# Shaping a minibinder against a Campylobacter HDOD protein

Our target is an HDOD domain-containing signal-transduction protein from Campylobacter, possibly just one domain of it.

The target sequence: MNEAIYKSIKSLPPLDETIIKIQQICSSDDSDIAELISVIHQDPMLTANILRSANSPLYGFSREIADINRAVALFGMATIRGFALAGTIKKSFKIDLTPYGISGTKFMDLAIMQNALAFNWCSKINRELLNIISPASFMMDIGKIIIAKELIDSKKSDNFRSKMQNISTPDELCQLEMDIVGISSQMVTAQIFKNWNLEPEIADVIKYSLNPTDAPEVLRKHCAILNIISNSINVFDTLSQSQIDNSQELLKLYNLDAKLYLNAIDKVKN

Our starting design, a 71-residue helical minibinder: ITKEDYDFIREVLDDPDFDMSDENYKRLKDLSDRVWDLVADDPEQFSLDDLVLFAKFLKKANKLLYEYENQ

Folding the sequences together gives this model.
């Protein structure tokens, strides 16, 4: 592992106490929905941020979600936790993604779009999948923020950005990251999860998302789904025809129903 | 959502060893899909107490359905 990247991960601020409490509530086998709602209600800024994200038209709901009770009933605890985690990204990182050629605003928009696809798709497969996939889909690219900082600090940003123009897929980007900084963004994200004491299952799904057959057997379906989401929506483009075509080949490879995926794509595109 | 539907929701929630027979699987899947669809269509049609009840029900149902489908 690159020593500068490891040091950057260790230097990250701890998560806010409210976010840690939400993790503890959601990680319990006897998870208490009323306790989650109460903790969120006691934090007006968090409540507002969750409701703003939940009301994104990308989710395809016909009516406004006016309060946290409605949001939790509709999205479930894991997706609400995912909104809370995603809301901390700006606090936890100085975002400069110049080497990747995208703005911090675009990066945050991609995270929401990735979760909207995950939510609309997995809700039709089996909503239990969202316990892992919802937080994973929000957070899977945060390792890019750390890699970007190293590329800037080591004066490799222009070279990286130039080489980005010749590639178009997550696999190619992973290889470029390995070639230039010696570690993938998926691995950096998994190390950030470890540093924050977040769930190892979620970290593993992100870590193995480009190689689902390398994952523990119980997580391979989650990895395959996250692989397809990352190929459908990423720093290169969002739901282009070529990305959808490539994703349909991945659906065949992993024995996943293409109809459910395509229906979820339609909801996100509206 | 009928009174019989509410009775089933409470039966599922109150029984820590709820039996996932083939018949109960079909009832649970049908009801969980209907509850989710109705909340998604218009959550304002339900009281806040009902929404909390439905969230608890859906959480347990999702787990039971997943375990049945992947056994």
């Amino acid at each position: 592992m690159n020593e500068a990247i490891y040091k950057s991960i260790k230097s990250l601020p701890p998560l806010d106490e409210t976010i840690i409490k939400i993790q503890q509530i959601c990680s319990s086998d006897d998870s208490d929905i009323a306790e989650l709602i109460s903790v969120i209600h006691q934090d007006p800024m968090l409540t507002a941020n969750i409701l703003r994200s939940a009301n994104s038209p990308l989710y395809g709901f016909s009516r406004e979600i006016a309060d946290i009770n409605r949001a939790v009933a509709l999205f479930g605890m894991a997706t609400i936790r995912g909104f809370a985690l995603a809301g901390t990204i700006k606090k936890s990182f100085k975002i400069d993604l110049t080497p990747y050629g995208i703005s911090g605003t675009k990066f945050m928009d991609l995270a929401i779009m990735q979760n909207a696809l995950a939510f609309n798709w997995c809700s039709k497969i089996n909503r239990e999948l969202l316990n892992i996939i919802s937080p994973a889909s929000f957070m899977m690219d945060i390792g890019k923020i750390i890699i970007a900082k190293e590329l800037i600090d080591s004066k490799k940003s222009d070279n990286f950005r130039s080489k980005m123009q010749n590639i178009s897929t997550p696999d190619e980007l992973c290889q470029l990251e390995m070639d230039i900084v010696g570690i993938s963004s998926q691995m950096v994200t998994a190390q950030i999860f470890k540093n924050w004491n977040l769930e190892p299952e979620i970290a593993d799904v992100i870590k193995y998302s480009l190689n689902p057959t390398d994952a523990p057997e119980v997580l391979r379906k989650h990895c395959a789904i996250l692989n397809i989401i990352s190929n459908s929506i990423n720093v290169f483009d969002t739901l282009s025809q070529s990305q959808i075509d490539n994703s349909q080949e991945l659906l065949k490879l992993y024995n996943l129903d293409a109809k459910l995926y395509l229906n979820a794509i339609d909801k996100v595109k509206n | 959502i009928t009174k019989e539907d509410y009775d089933f929701i409470r039966e599922v929630l109150d029984d820590p060893d709820f039996d996932m027979s083939d018949e109960n699987y079909k009832r649970l899947k049908d009801l969980s899909d209907r509850v989710w669809d109705l909340v998604a269509d218009d959550p304002e049609q339900f009281s806040l107490d009902d929404l909390v009840l439905f969230a608890k029900f859906l959480k347990k149902a999702n787990k039971l359905l997943y375990e049945y489908e992947n056994q």

The site runs from target residues S31–A34, across F61–R63 and the helix carrying N69, R70, A73 and L74, to N126–L129. The binder meets it with its second and third helices and the loop between them. Every structure and outcome here is a prediction, with no measurement behind it.

Mutations are always in the binder, and each trial is compared with the current lead, initially the starting design.

## Across the binding face

Trial 1 is A40D/A55Y/E69R, and the predicted effect is strongly negative. In the lead, A40 rests against the target's F61, A55 against its I33, and E69 hydrogen-bonds to its N126. The variant has no reliable placement. A charge or a bulky ring may not fit where alanine sits, but we cannot separate the three mutations.

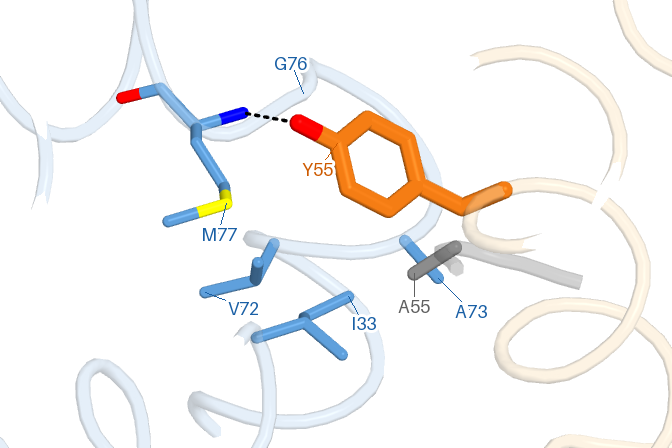
A55Y near target I33, V72, A73 and M77, with the old side chain gray, the new one orange and target residues blue. Throughout, dashed lines are the polar contacts of just the one model drawn; the text counts only contacts that most of the models share.

Trial 2, S32N/L48Y/Y66W, is expected to hurt. Position 32 still only grazes target R127, and position 48 still lies against target N69. W66 keeps the tyrosine's partners, N126, E128 and L129, and adds H222. Elsewhere, binder A40 leaves F61 and binder N62 loses its hydrogen bond to R127, so the larger rings may unsettle the fit.

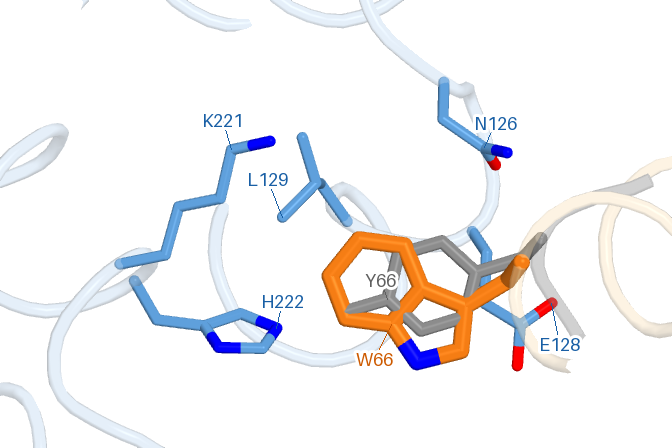
Y66W with target N126, E128, L129 and H222.

## The third helix against target I33 and N69

Trial 3 makes one mutation, K56Y, which is predicted to strengthen binding. The lysine simply leans on target I33. Tyrosine keeps that contact and adds hydrogen bonds to D32 and the backbone of I33 and A34. A ring tipped with a hydroxyl seems to suit this partly greasy, partly polar spot. We carry Y56 forward.

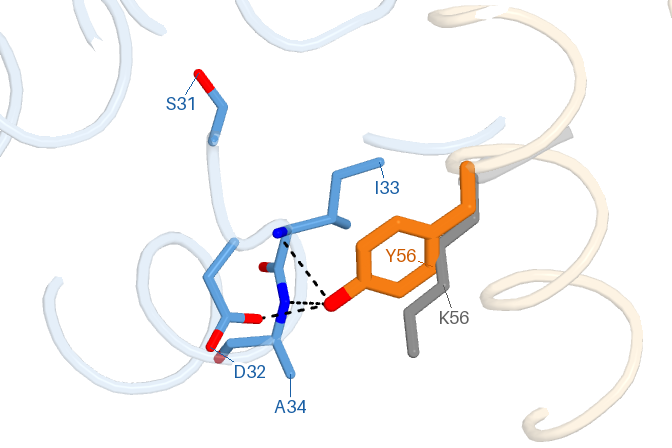
K56Y beside target D32, I33 and A34.

In trial 4, L48Q/L65I, the modelled interaction gets much stronger. Leucine 48 could only touch target N69, whereas glutamine also hydrogen-bonds to it, through both side chain and backbone. Position 65 hardly reaches target N126 in either form. Other contacts shift: binder W36 gains packing against F61 and L74, and V39 gains a backbone hydrogen bond to R70, while binder D37 loses a salt bridge to K124. Q48 is the likelier cause, though it is not tested alone. Both mutations join the lead.

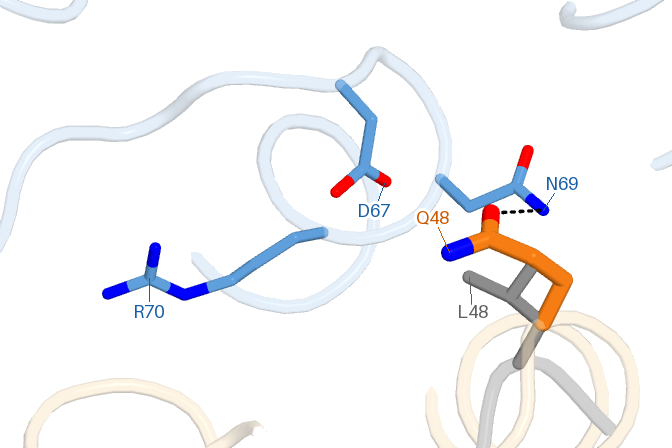
L48Q with target D67, N69 and R70.

Trial 5, A55L/K59V/K63P, is expected to hurt badly. The lead's A55 nestles among target I33, V72 and A73, its K59 lies across I33 and M77, and the backbone of K63 hydrogen-bonds to E128. No trustworthy complex emerges for the variant. Leucine may crowd its space, valine may fall short, and proline tends to disrupt helices.

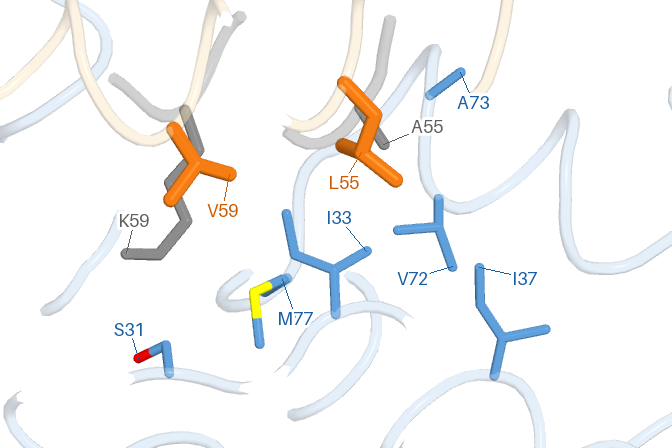
A55L and K59V near target I33, V72, A73 and M77.

## The loop and its flanks

For trial 6, V39A/E44D/Q48N, the predicted effect is negative. All three side chains shrink. A39 gives up valine's hold on target R70 and scarcely meets L74. D44 moves its salt bridge from R63 to R70. N48 still touches N69, but hydrogen-bonds to R70 instead. Reach may matter here, although no single mutation can take the blame.

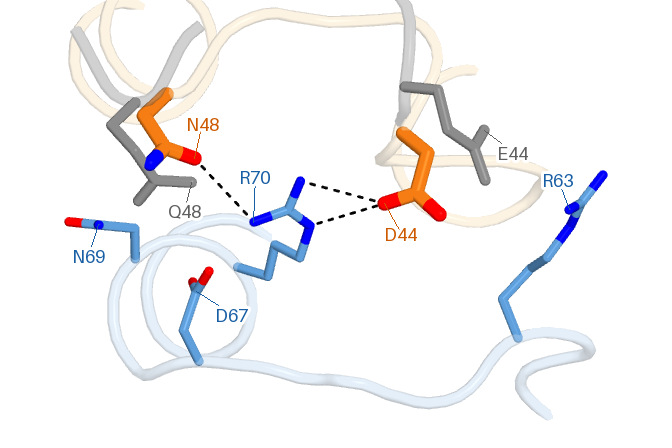
Q48N and E44D with target R63, N69 and R70.

Trial 7 is Q48E alone, and it is predicted to weaken binding sharply. Glutamate keeps the packing and a hydrogen bond with target N69, but the backbone bond goes. Binder V39 loses R70 and W36 loses L74, despite new salt bridges from the loop. Since the shape hardly changes, we suspect chemistry: glutamate cannot donate a hydrogen bond as the amide does, and it brings negative charge near target D67.

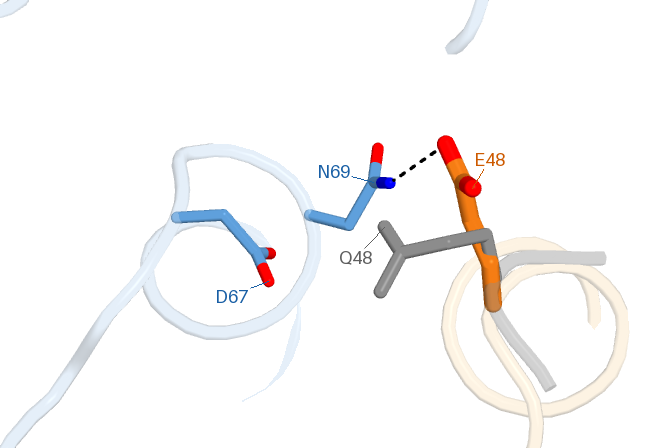
Q48E beside target D67 and N69.

## Around target L74 and N126

Trial 8, D30E/W36H, leaves predicted binding about the same. Position 30 has no lasting target contact either way. Histidine 36 keeps tryptophan's contacts with target F61, L74 and R127, including the hydrogen bond to the L74 backbone. It loses F119 and gains a hydrogen bond to R127.

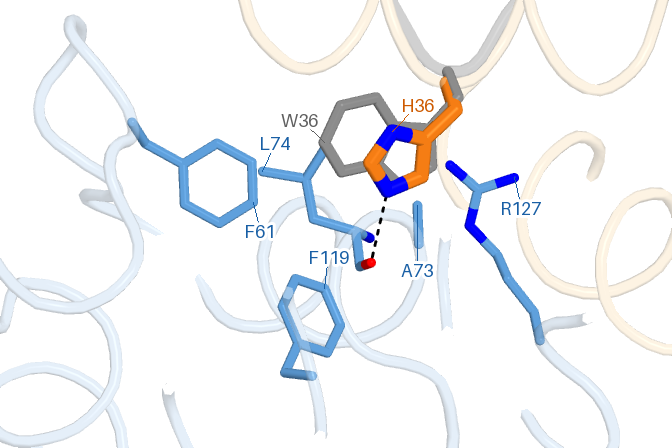
W36H among target F61, L74, F119 and R127.

With L51R/Y56L/E69L in trial 9, the modelled interaction gets far weaker. In the lead, L51 lies against target N69 and R70, Y56 hydrogen-bonds to D32 and A34, and E69 to N126. The variant's position on the target is uncertain. Arginine beside R70 could be repelled, and neither leucine side chain can make hydrogen bonds.

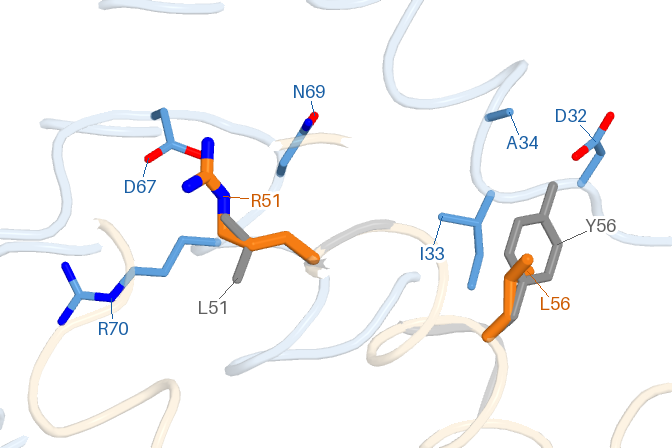
L51R and Y56L, laid onto the earlier design's pose, near target D32, I33, A34, N69 and R70.

Trial 10, Y66H/E69K, has an essentially neutral predicted effect. H66 loses target L129 but picks up a hydrogen bond to N126. K69 drops glutamate's bond to that same residue and only brushes I125. One bond may replace the other, or this edge may simply be forgiving.

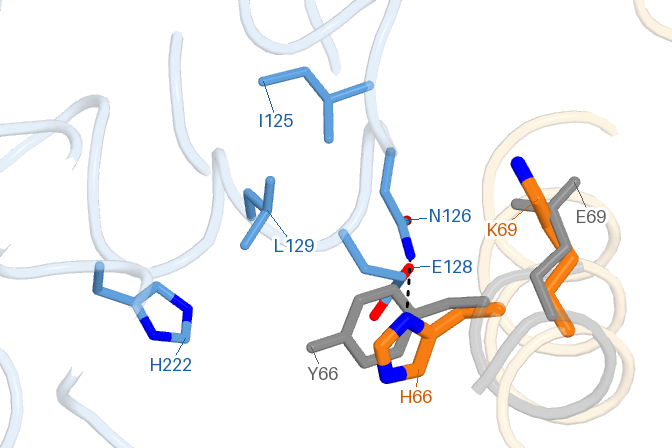
Y66H and E69K with target I125, N126, E128 and L129.

Trial 11 takes W36H by itself, and the modelled interaction hardly changes. Histidine again loses target F119 and keeps F61, L74 and R127, this time without the extra hydrogen bond. Both rings have an NH to offer the L74 backbone, which may matter more than their size.

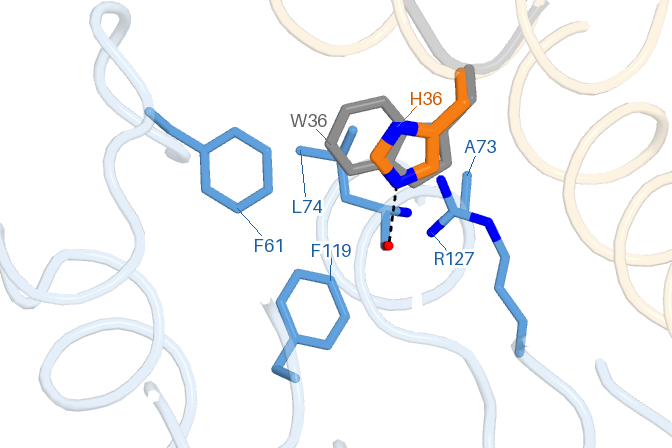
W36H with target F61, L74, F119 and R127.

Trial 12, W36H/L51I/L58F, is expected to help. H36 holds target L74 and R127, though no longer F61 or F119. I51 keeps leucine's partners, N69 and R70. F58 settles against A73, which leucine scarcely reached. Binder Q48 loses its backbone bond to N69, and A55 loses V72. Because W36H alone is neutral, better filling by F58 is a plausible explanation, but I51 or the combination could be responsible. All three enter the lead.

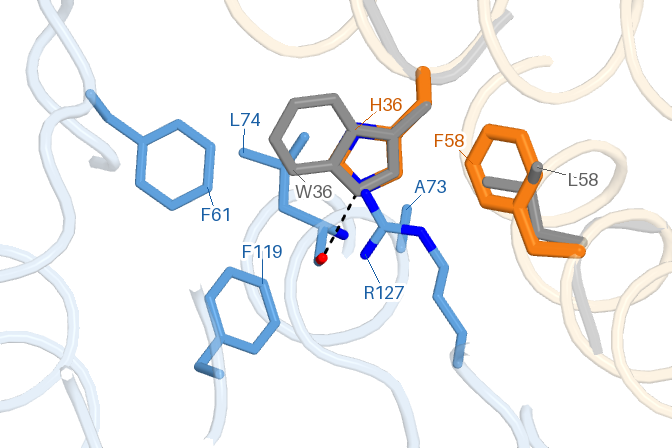
W36H and L58F near target F61, A73, L74 and R127.

## Target F61 and its surroundings

Trial 13, A40S/Y66R, is predicted to weaken binding greatly. A40 touches target F61 and L74, and its backbone hydrogen-bonds to R70. Serine keeps only F61, and neighbouring V39 stops packing against R70. R66 loses target L129, but so did histidine in a neutral trial. That points tentatively to a hydroxyl in a nonpolar spot at 40, without clearing the arginine.

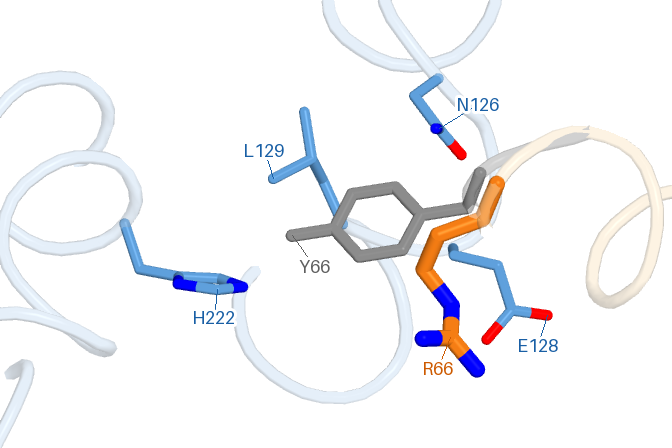
Y66R with target N126, E128 and L129.

In trial 14, V39W/A40N, the predicted effect is strongly negative. Both original residues sit against target L74 and bond to R70 through their backbones. The variant finds no dependable binding position, perhaps because the larger side chains keep the helix from coming close.

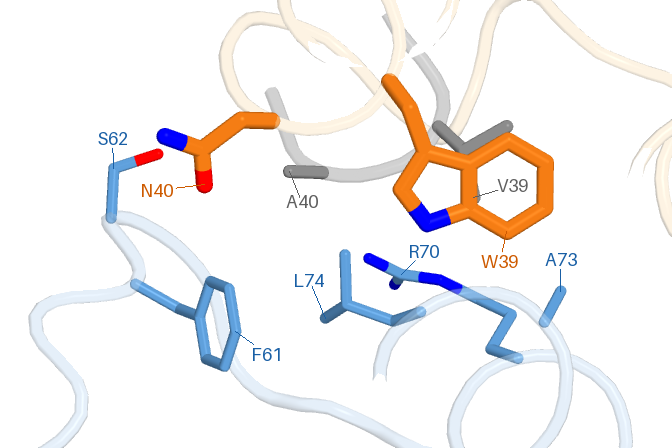
V39W and A40N near target F61, R70 and L74.

## What the target asks for

The best design comes from trial 12 and carries W36H/L48Q/L51I/K56Y/L58F/L65I. Its modelled interface is confident, and its predicted binding is much stronger than the start's.

The final sequence: ITKEDYDFIREVLDDPDFDMSDENYKRLKDLSDRVHDLVADDPEQFSQDDIVLFAYFFKKANKLIYEYENQ

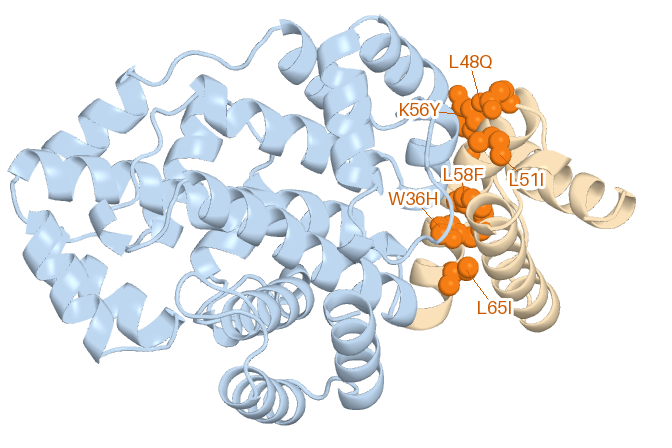
The final complex, with the target pale blue, the binder pale orange and side chains that differ from the start as orange spheres.

The predictions favor tyrosine at binder position 56, bridging target D32–A34, and neutral glutamine at 48, facing N69. Position 36 takes tryptophan or histidine, each bonding to the L74 backbone.

With less certainty, since these mutations come in groups, they favor small nonpolar residues at 39, 40 and 55, an aliphatic residue at 51, and phenylalanine at 58 against target A73. Tyrosine at 66 covers N126–L129, and histidine is tolerated there alongside K69.

The clearest thing to avoid is glutamate at 48. The predictions also argue against bulk at 39 and 55, polar side chains at 40, arginine at 51 and proline within the third helix.